# Substitutions in a minibinder against a bacterial UspA domain-containing protein

The target is a bacterial UspA domain-containing protein.

Target sequence: MATLLYPTRGGDTTYRNQDRACDLAKELGADILLLYVGNVHFLDHIAGPVHVEVLQKELDEMAEFLLAVAEERVQKSGVKAKRLIKHGGFREALKETIQEFGVSAVVLGRPAHDTALTTIEYISNIAKSIPAELNIESFVVHEGQIVEHYQPSTTENTE

Starting binder sequence: MEKEEIKELFRRLRKRGITAKELRRLLRRYMKYILRKSAEEAYKKGYFASEEEKEEYIELMLEEFDDEMQ

Predicted starting complex, target first:
């Protein structure tokens, strides 16, 4: 069974995008791996490294609420789901997960507007880089619609 | 204490089918708890000049969280 990766932080639009990822998983014959990436380092400039273990524990507990609800929704749609919490930088966590779990496709939610942590360009650049670096396809979804799709090359492109 | 209230509320809402709005509000409460815990420790270490500066930080980070959840 193939594995489709869906990283999520929750939010108003996440479930429309997650439902599209479920449709894709059915089309591709895939289970869904739900990923939450906890990053305590967004506090480094103010809090420093003190109590990193405590903050990490609290963030993981919050992530468990989010992932439990997401998993139930995926399973109700008729798709098998697993959940995973990773720590550190988002791009690095994606790469580790893709390699460790043999992920065959990734679906990224596009933000409605740029934010301090996530920009439309940042998500698009990650999606573009994944087929070249990891040899899997990537999708970007917005409001439940696929708005970008990148596939690995089967032949070297010389222009 | 606030953490245990959030966990209990989550368990109750989940039993009856938590909505996306309810989950977002719960996650926001939990994030606020996390931010207060972090900011309180930073205040003890002298990273804030005043309680007012600490509270302003918490509000700014919570605004960023709200924006990320959209």
């Amino acid at each position: 069974m193939a594995t489709l990766l869906y990283p999520t932080r929750g939010g108003d639009t996440t479930y429309r995008n997650q439902d599209r990822a479920c449709d894709l998983a059915k089309e591709l014959g895939a289970d869904i791996l739900l990923l939450y990436v906890g990053n305590v380092h967004f506090l480094d400039h103010i809090a420093g490294p003190v109590h990193v273990e405590v903050l990490q524990k609290e963030l993981d507990e919050m992530a468990e609420f989010l992932l439990a609800v997401a998993e139930e929704r995926v399973q109700k749609s008729g798709v098998k789901a697993k959940r995973l919490i990773k720590h550190g930088g988002f791009r690095e966590a994606l790469k580790e997960t893709i390699q460790e779990f043999g992920v065959s496709a990734v679906v990224l939610g596009r933000p409605a507007h740029d934010t301090a942590l996530t920009t439309i360009e940042y998500i698009s650049n990650i999606a573009k880089s994944i087929p070249a670096e990891l040899n899997i396809e990537s999708f970007v979804v917005h409001e439940g619609q696929i708005v970008e799709h990148y596939q690995p090359s089967t032949t070297e492109n010389t222009e | 204490m606030e953490k245990e209230e959030i966990k209990e509320l989550f368990r109750r809402l989940r039993k009856r089918g938590i909505t996306a709005k309810e989950l977002r509000r719960l996650l926001r409460r939990y994030m606020k708890y996390i931010l207060r815990k972090s900011a309180e420790e930073a205040y003890k270490k002298g990273y804030f000049a005043s309680e007012e500066e600490k509270e302003e930080y918490i509000e700014l980070m919570l605004e960023e969280f709200d924006d990320e959840m959209q």

All structures and effects on binding described here are computed, so they are presumably reasonable estimates but have not been measured.

## Round 1: F10Y

The substitution F10Y, in the binder's first helix, is predicted to improve binding. Phenylalanine rests against F65 and V69 on a target helix. Tyrosine preserves that packing and adds a hydrogen bond to the backbone of target F65. Nearby, binder R14 now reaches target A68 and V69, and binder L26 meets target F65, while farther away binder F48 loses contact with target I46.

The likely advantage is that the ring still covers a hydrophobic patch while its hydroxyl finds a polar partner. This design becomes the template, the best so far and the basis for the next substitution.

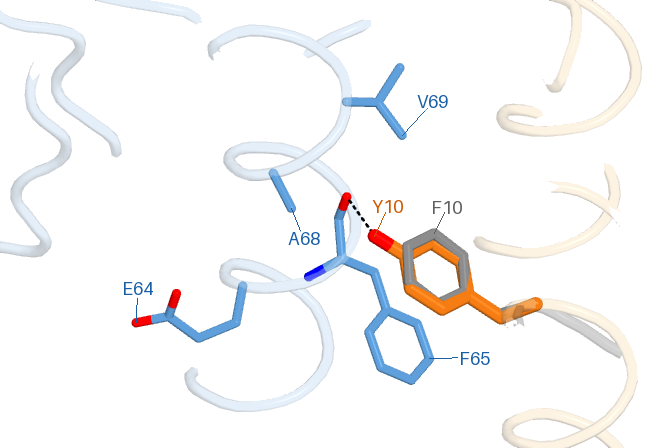
Binder substitution F10Y, with the old side chain in gray, the new one in orange, and target E64, F65, A68 and V69 in blue. Here and below, any dashes link polar atoms that lie close in one sampled model; the description keeps to bonds found in a majority of the models.

## Round 2: R24K

R24K, in the binder's second helix, leaves predicted binding about the same. Arginine lies against D12 in a target loop and forms a salt bridge with it. Lysine gives up the packing but keeps the bridge, and elsewhere binder K45 gains a hydrogen bond to target H51. Either positive side chain seems adequate here, and the template keeps R24.

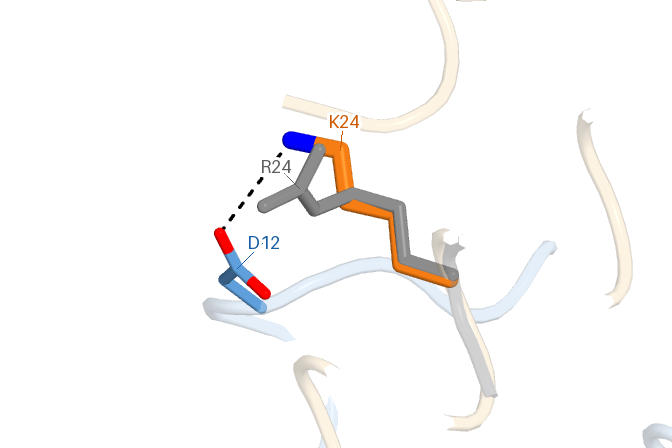
Binder substitution R24K beside target D12.

## Round 3: S38A

With S38A, also in the second helix, the design is expected to be a stronger binder. Both serine and alanine contact target L55, but alanine does so without placing a hydroxyl beside a nonpolar side chain. Burying a polar group without a partner is costly, which may explain the preference.

New contacts around the site could also contribute: binder K37 meets target L55, binder E41 hydrogen-bonds to target H51, and binder Y47 settles against target I46. S38A joins F10Y in the template.

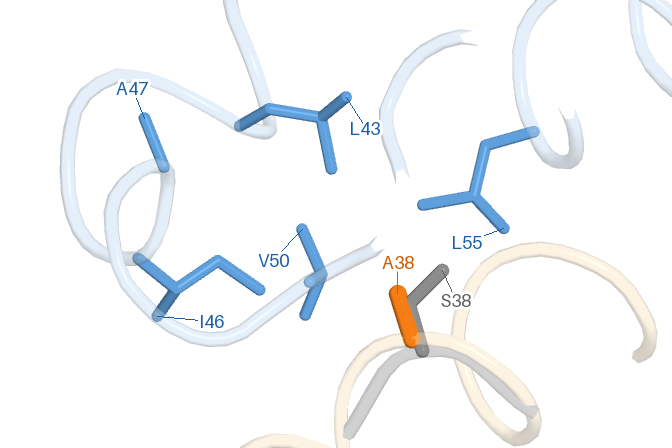
Binder substitution S38A among target L43, I46, A47, V50 and L55.

## Round 4: Y57F

Y57F, in the binder's third helix, ranks about level with the template. Removing the hydroxyl removes a hydrogen bond to the backbone of target F42, but the ring stays against target I46. Binder E41 also gains a hydrogen bond to the backbone of target H51. The bond from Y57 may be worth little, or its loss may be offset. The template retains Y57.

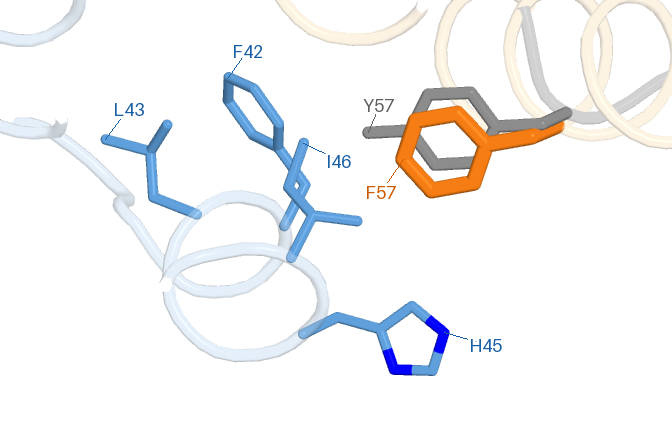
Binder substitution Y57F near target F42, L43, H45 and I46.

## Round 5: Y10F

Restoring the binder's original phenylalanine with Y10F brings a predicted loss. The ring contacts target F65 and V69 but cannot hydrogen-bond to the F65 backbone. Binder R14 and L26 lose their contacts with target V69 and F65, respectively, and binder Y30 loses its hydrogen bond to target E58.

This agrees with round 1, and Y10 stays. The same chemical change is neutral at position 57, so the value of a hydroxyl appears to depend on its surroundings.

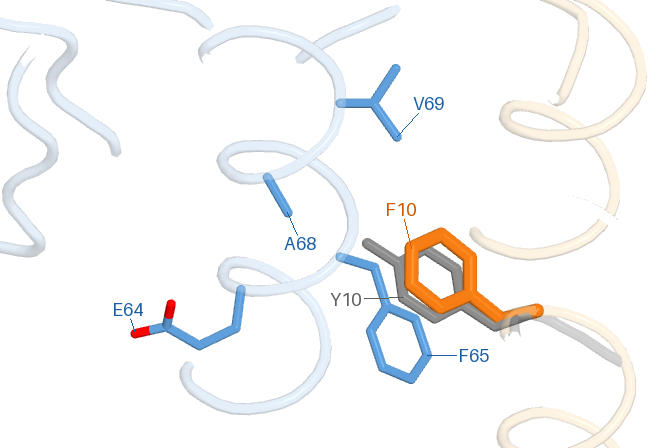
Binder substitution Y10F facing target E64, F65, A68 and V69.

## Round 6: M31F

M31F makes no appreciable difference to predicted binding. From the binder's second helix, methionine reaches a hydrophobic cluster of target F42, L59 and M62. Phenylalanine retains F42 and L59, while binder L27 picks up the contact with M62. Target E58 loses its packing with binder K3 and its hydrogen bond with binder Y30, and binder K37 leaves target L55. The site seems to accept either hydrophobic side chain, and M31 remains in the template.

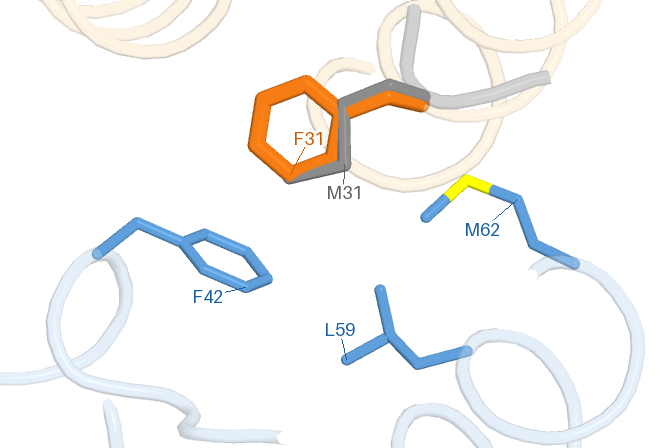
Binder substitution M31F with target F42, L59 and M62.

## Round 7: Y10R

The Y10R design is predicted to bind much more weakly. Arginine still lies against target F65, but the backbone hydrogen bond disappears. Binder K7 loses both its salt bridge to target E61 and its contact with target F65, and binder R14 leaves target A68.

New packing, of binder I18 and L23 against target F65 and of binder L27 against target M62, does not compensate. A flexible, charged side chain is probably a poor replacement for a ring on this hydrophobic patch. The template keeps Y10.

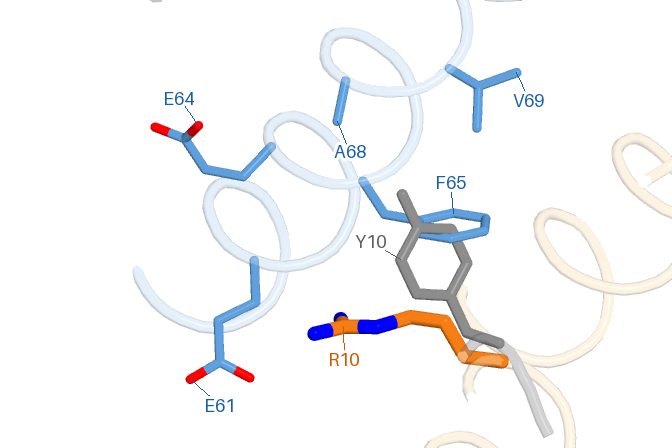
Binder substitution Y10R alongside target E61, E64, F65, A68 and V69.

## Round 8: K21Q

Predicted binding is essentially unchanged by K21Q in the binder's second helix. Lysine only grazes target D12, and glutamine does the same. The charge apparently contributes little at this edge of the interface, and the substitution is not carried forward.

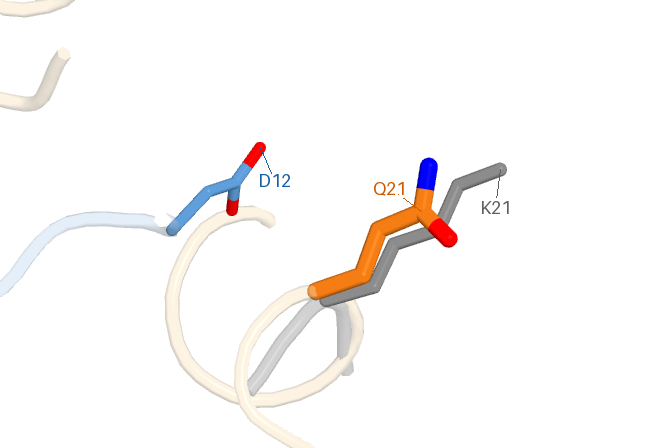
Binder substitution K21Q near target D12.

## Round 9: E68N

E68N, near the end of the binder's third helix, is predicted to impair binding. Glutamate forms a salt bridge with target R9, hydrogen-bonds to target T115, T118 and the backbone of L117, and fits against T115 and L117. Asparagine retains only the packing with L117, and the neighboring binder D67 loses its hydrogen bond to target H113.

These target loops seem suited to a carboxylate, although asparagine changes both charge and length, so this round cannot separate the two. E68 is retained.

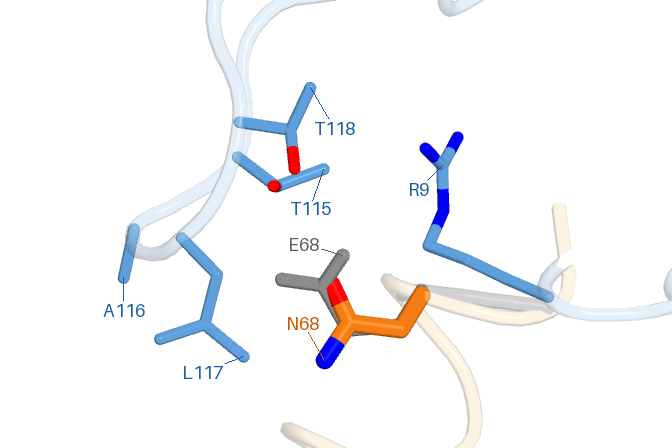
Binder substitution E68N among target R9, T115, A116, L117 and T118.

## Round 10: Y10K

Y10K produces a large predicted loss. Lysine stays in contact with target F65 but lacks tyrosine's hydrogen bond to its backbone, and instead forms salt bridges with target E58 and E61. Binder K3 loses its own bridges to those same residues, so the charge pairs merely change hands.

Binder L13 and R14 gain contacts with target F65 without rescuing the design. As with arginine, the likely cost is the loss of the ring and its hydroxyl. The template is unchanged.

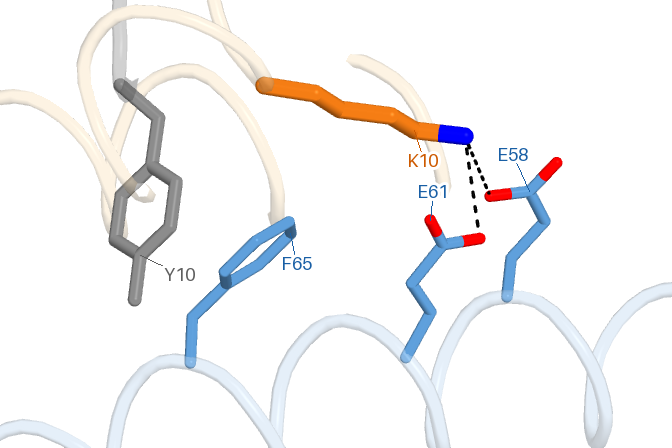
Binder substitution Y10K with target E58, E61 and F65, the old binder superimposed on the new pose.

## Round 11: I18V

I18V, in the loop between the binder's first and second helices, ranks worse than the template. Both side chains contact target V69, but with valine present, binder R14 no longer does. Valine is one carbon smaller and plausibly covers this nonpolar spot less completely. I18 stays.

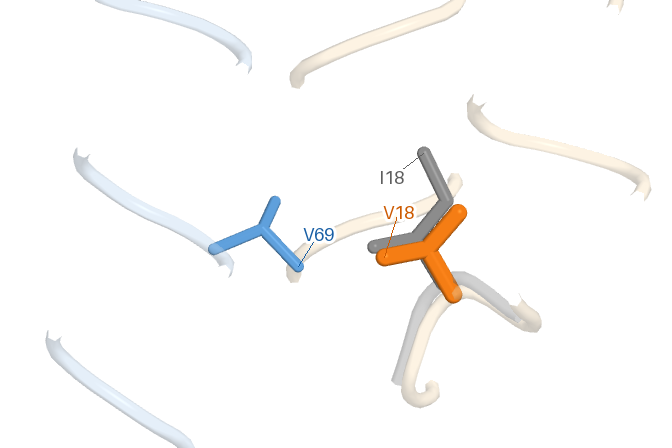
Binder substitution I18V beside target V69.

## Round 12: I18Q

The I18Q design is expected to be a much weaker binder. Glutamine still reaches target V69, but binder K7 and L26 both lose contact with target F65. A new backbone hydrogen bond from distant binder Q70 to target T13 does not make up the difference.

Together with I18V, this suggests that position 18 needs enough nonpolar bulk, and that a polar amide costs more than a small reduction in size. The template again keeps I18.

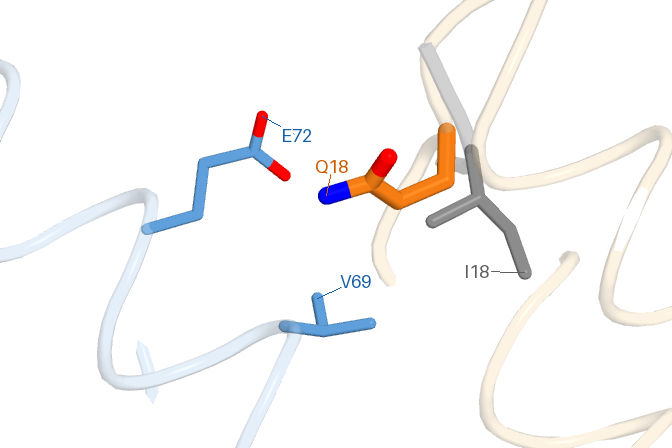
Binder substitution I18Q near target V69 and E72.

## Round 13: R24K

R24K, now made on the template containing S38A, again ranks about the same. Lysine preserves the salt bridge to target D12 without arginine's additional packing. Elsewhere, the binder's own F65 gains a contact with target M62. The repeat supports treating the two positive residues as interchangeable here, and R24 remains.

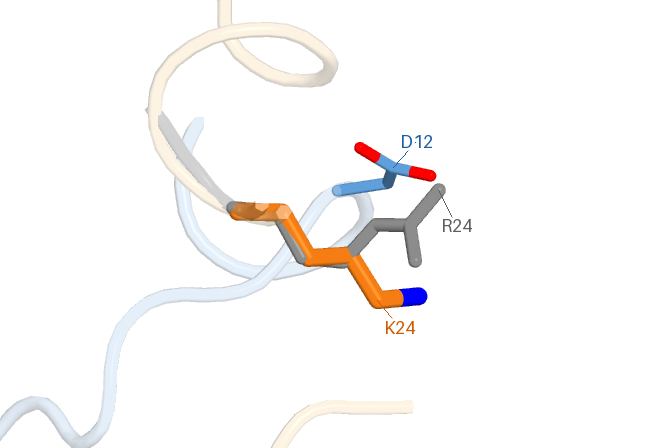
Binder substitution R24K opposite target D12.

## Round 14: Q70F

Replacing the binder's last residue through Q70F is predicted to impair binding. Glutamine lies against P111 and H113 in a target loop and hydrogen-bonds to the backbone of A112 and H113. Phenylalanine abandons that loop and only brushes target R9, G10 and T13. The hydrogen bond from binder D67 to target H113 also goes.

An exposed stretch of backbone probably suits an amide better than a nonpolar ring. Q70 stays in the template.

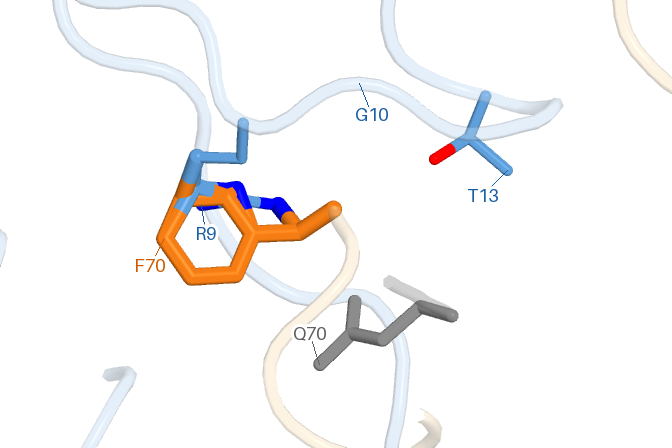
Binder substitution Q70F with target R9, G10 and T13, the old binder overlaid on the new pose.

## Round 15: E68D

The E68D design is predicted to bind about as tightly as the template. Aspartate keeps the salt bridge to target R9 and the hydrogen bonds to target T115 and T118, though it loses the bond to the L117 backbone and the packing against T115. Elsewhere, binder K21 pairs with target D12, and binder F65 meets target M62.

Aspartate is close to asparagine in size, so the contrast with round 9 points to charge as more important than length. With no clear gain, the template keeps E68.

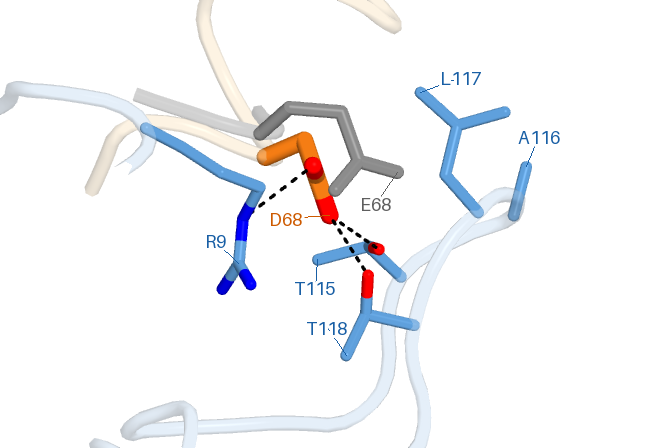
Binder substitution E68D among target R9, T115, A116, L117 and T118.

## Round 16: E68Y

E68Y gives a predicted loss. Tyrosine leans on target R9 and L117, and its backbone hydrogen-bonds to R9, but glutamate's salt bridge and its hydrogen bonds to target T115, L117 and T118 are gone. As with asparagine, binder D67 loses its bond to target H113. Aromatic packing apparently cannot stand in for the carboxylate, and E68 is kept.

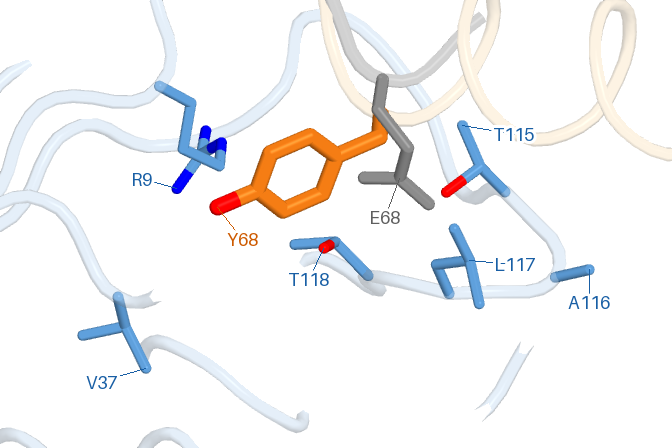
Binder substitution E68Y near target R9, V37, T115, L117 and T118.

## Round 17: Q70W

Q70W ranks far worse than the template. Tryptophan lies over target G10 and G11, giving up glutamine's contacts with target P111, A112 and H113. Binder R24 also loses its salt bridge to target D12, and added packing, including binder M69 against target R9, does not compensate.

Both aromatic replacements forfeit the same backbone hydrogen bonds, which is a likely shared cause. The broken salt bridge may help explain why tryptophan fares worse. Q70 is retained.

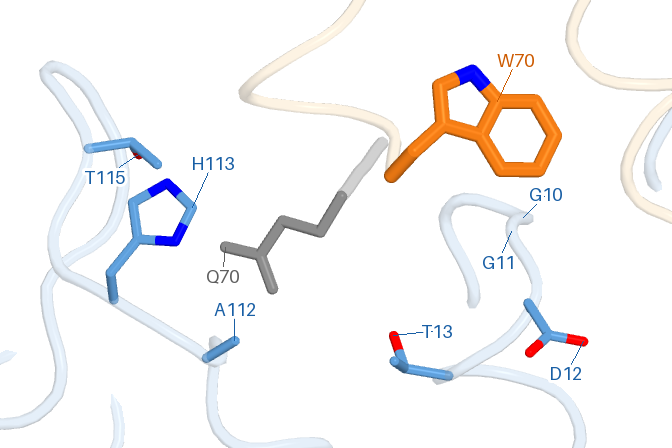
Binder substitution Q70W with target G10, G11, D12, A112 and H113.

## The design with F10Y and S38A

The best design carries F10Y and S38A, and it is predicted to bind much more tightly than the starting binder.

Final binder sequence: MEKEEIKELYRRLRKRGITAKELRRLLRRYMKYILRKAAEEAYKKGYFASEEEKEEYIELMLEEFDDEMQ

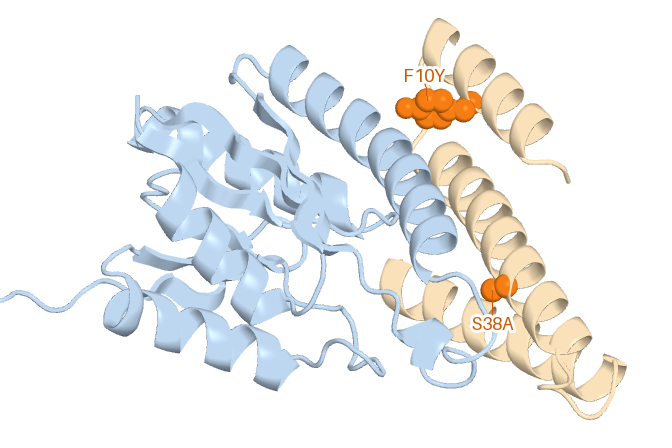
The whole final complex, with the target in pale blue, the binder in pale orange, and the side chains changed by F10Y and S38A as orange spheres.

## What the predictions favor against this target

Along the target helix bearing L55, L59, M62, F65 and V69, the predictions favor well-fitted, largely nonpolar side chains. Binder position 10 does best with tyrosine, which combines a ring against target F65 with a hydrogen bond to its backbone. Position 18 prefers isoleucine, position 38 prefers alanine to serine, and position 31 accepts methionine or phenylalanine. Binder Y30 and the salt bridges from binder K3, K7, R14 and K37 to the helix's glutamates also support the modelled interface, although none is tested directly.

At the target's loops, the predictions mostly favor polar partners: a carboxylate at binder position 68 for target R9, T115 and T118, and glutamine at position 70 for the backbone of target A112 and H113. Arginine and lysine serve equally at position 24 opposite target D12, as do tyrosine and phenylalanine at position 57 against target I46.

The predictions disfavor removing the hydroxyl or, especially, placing a positive residue at binder position 10. They also count against a smaller or polar residue at 18, a neutral residue at 68, and a bulky aromatic residue at 70.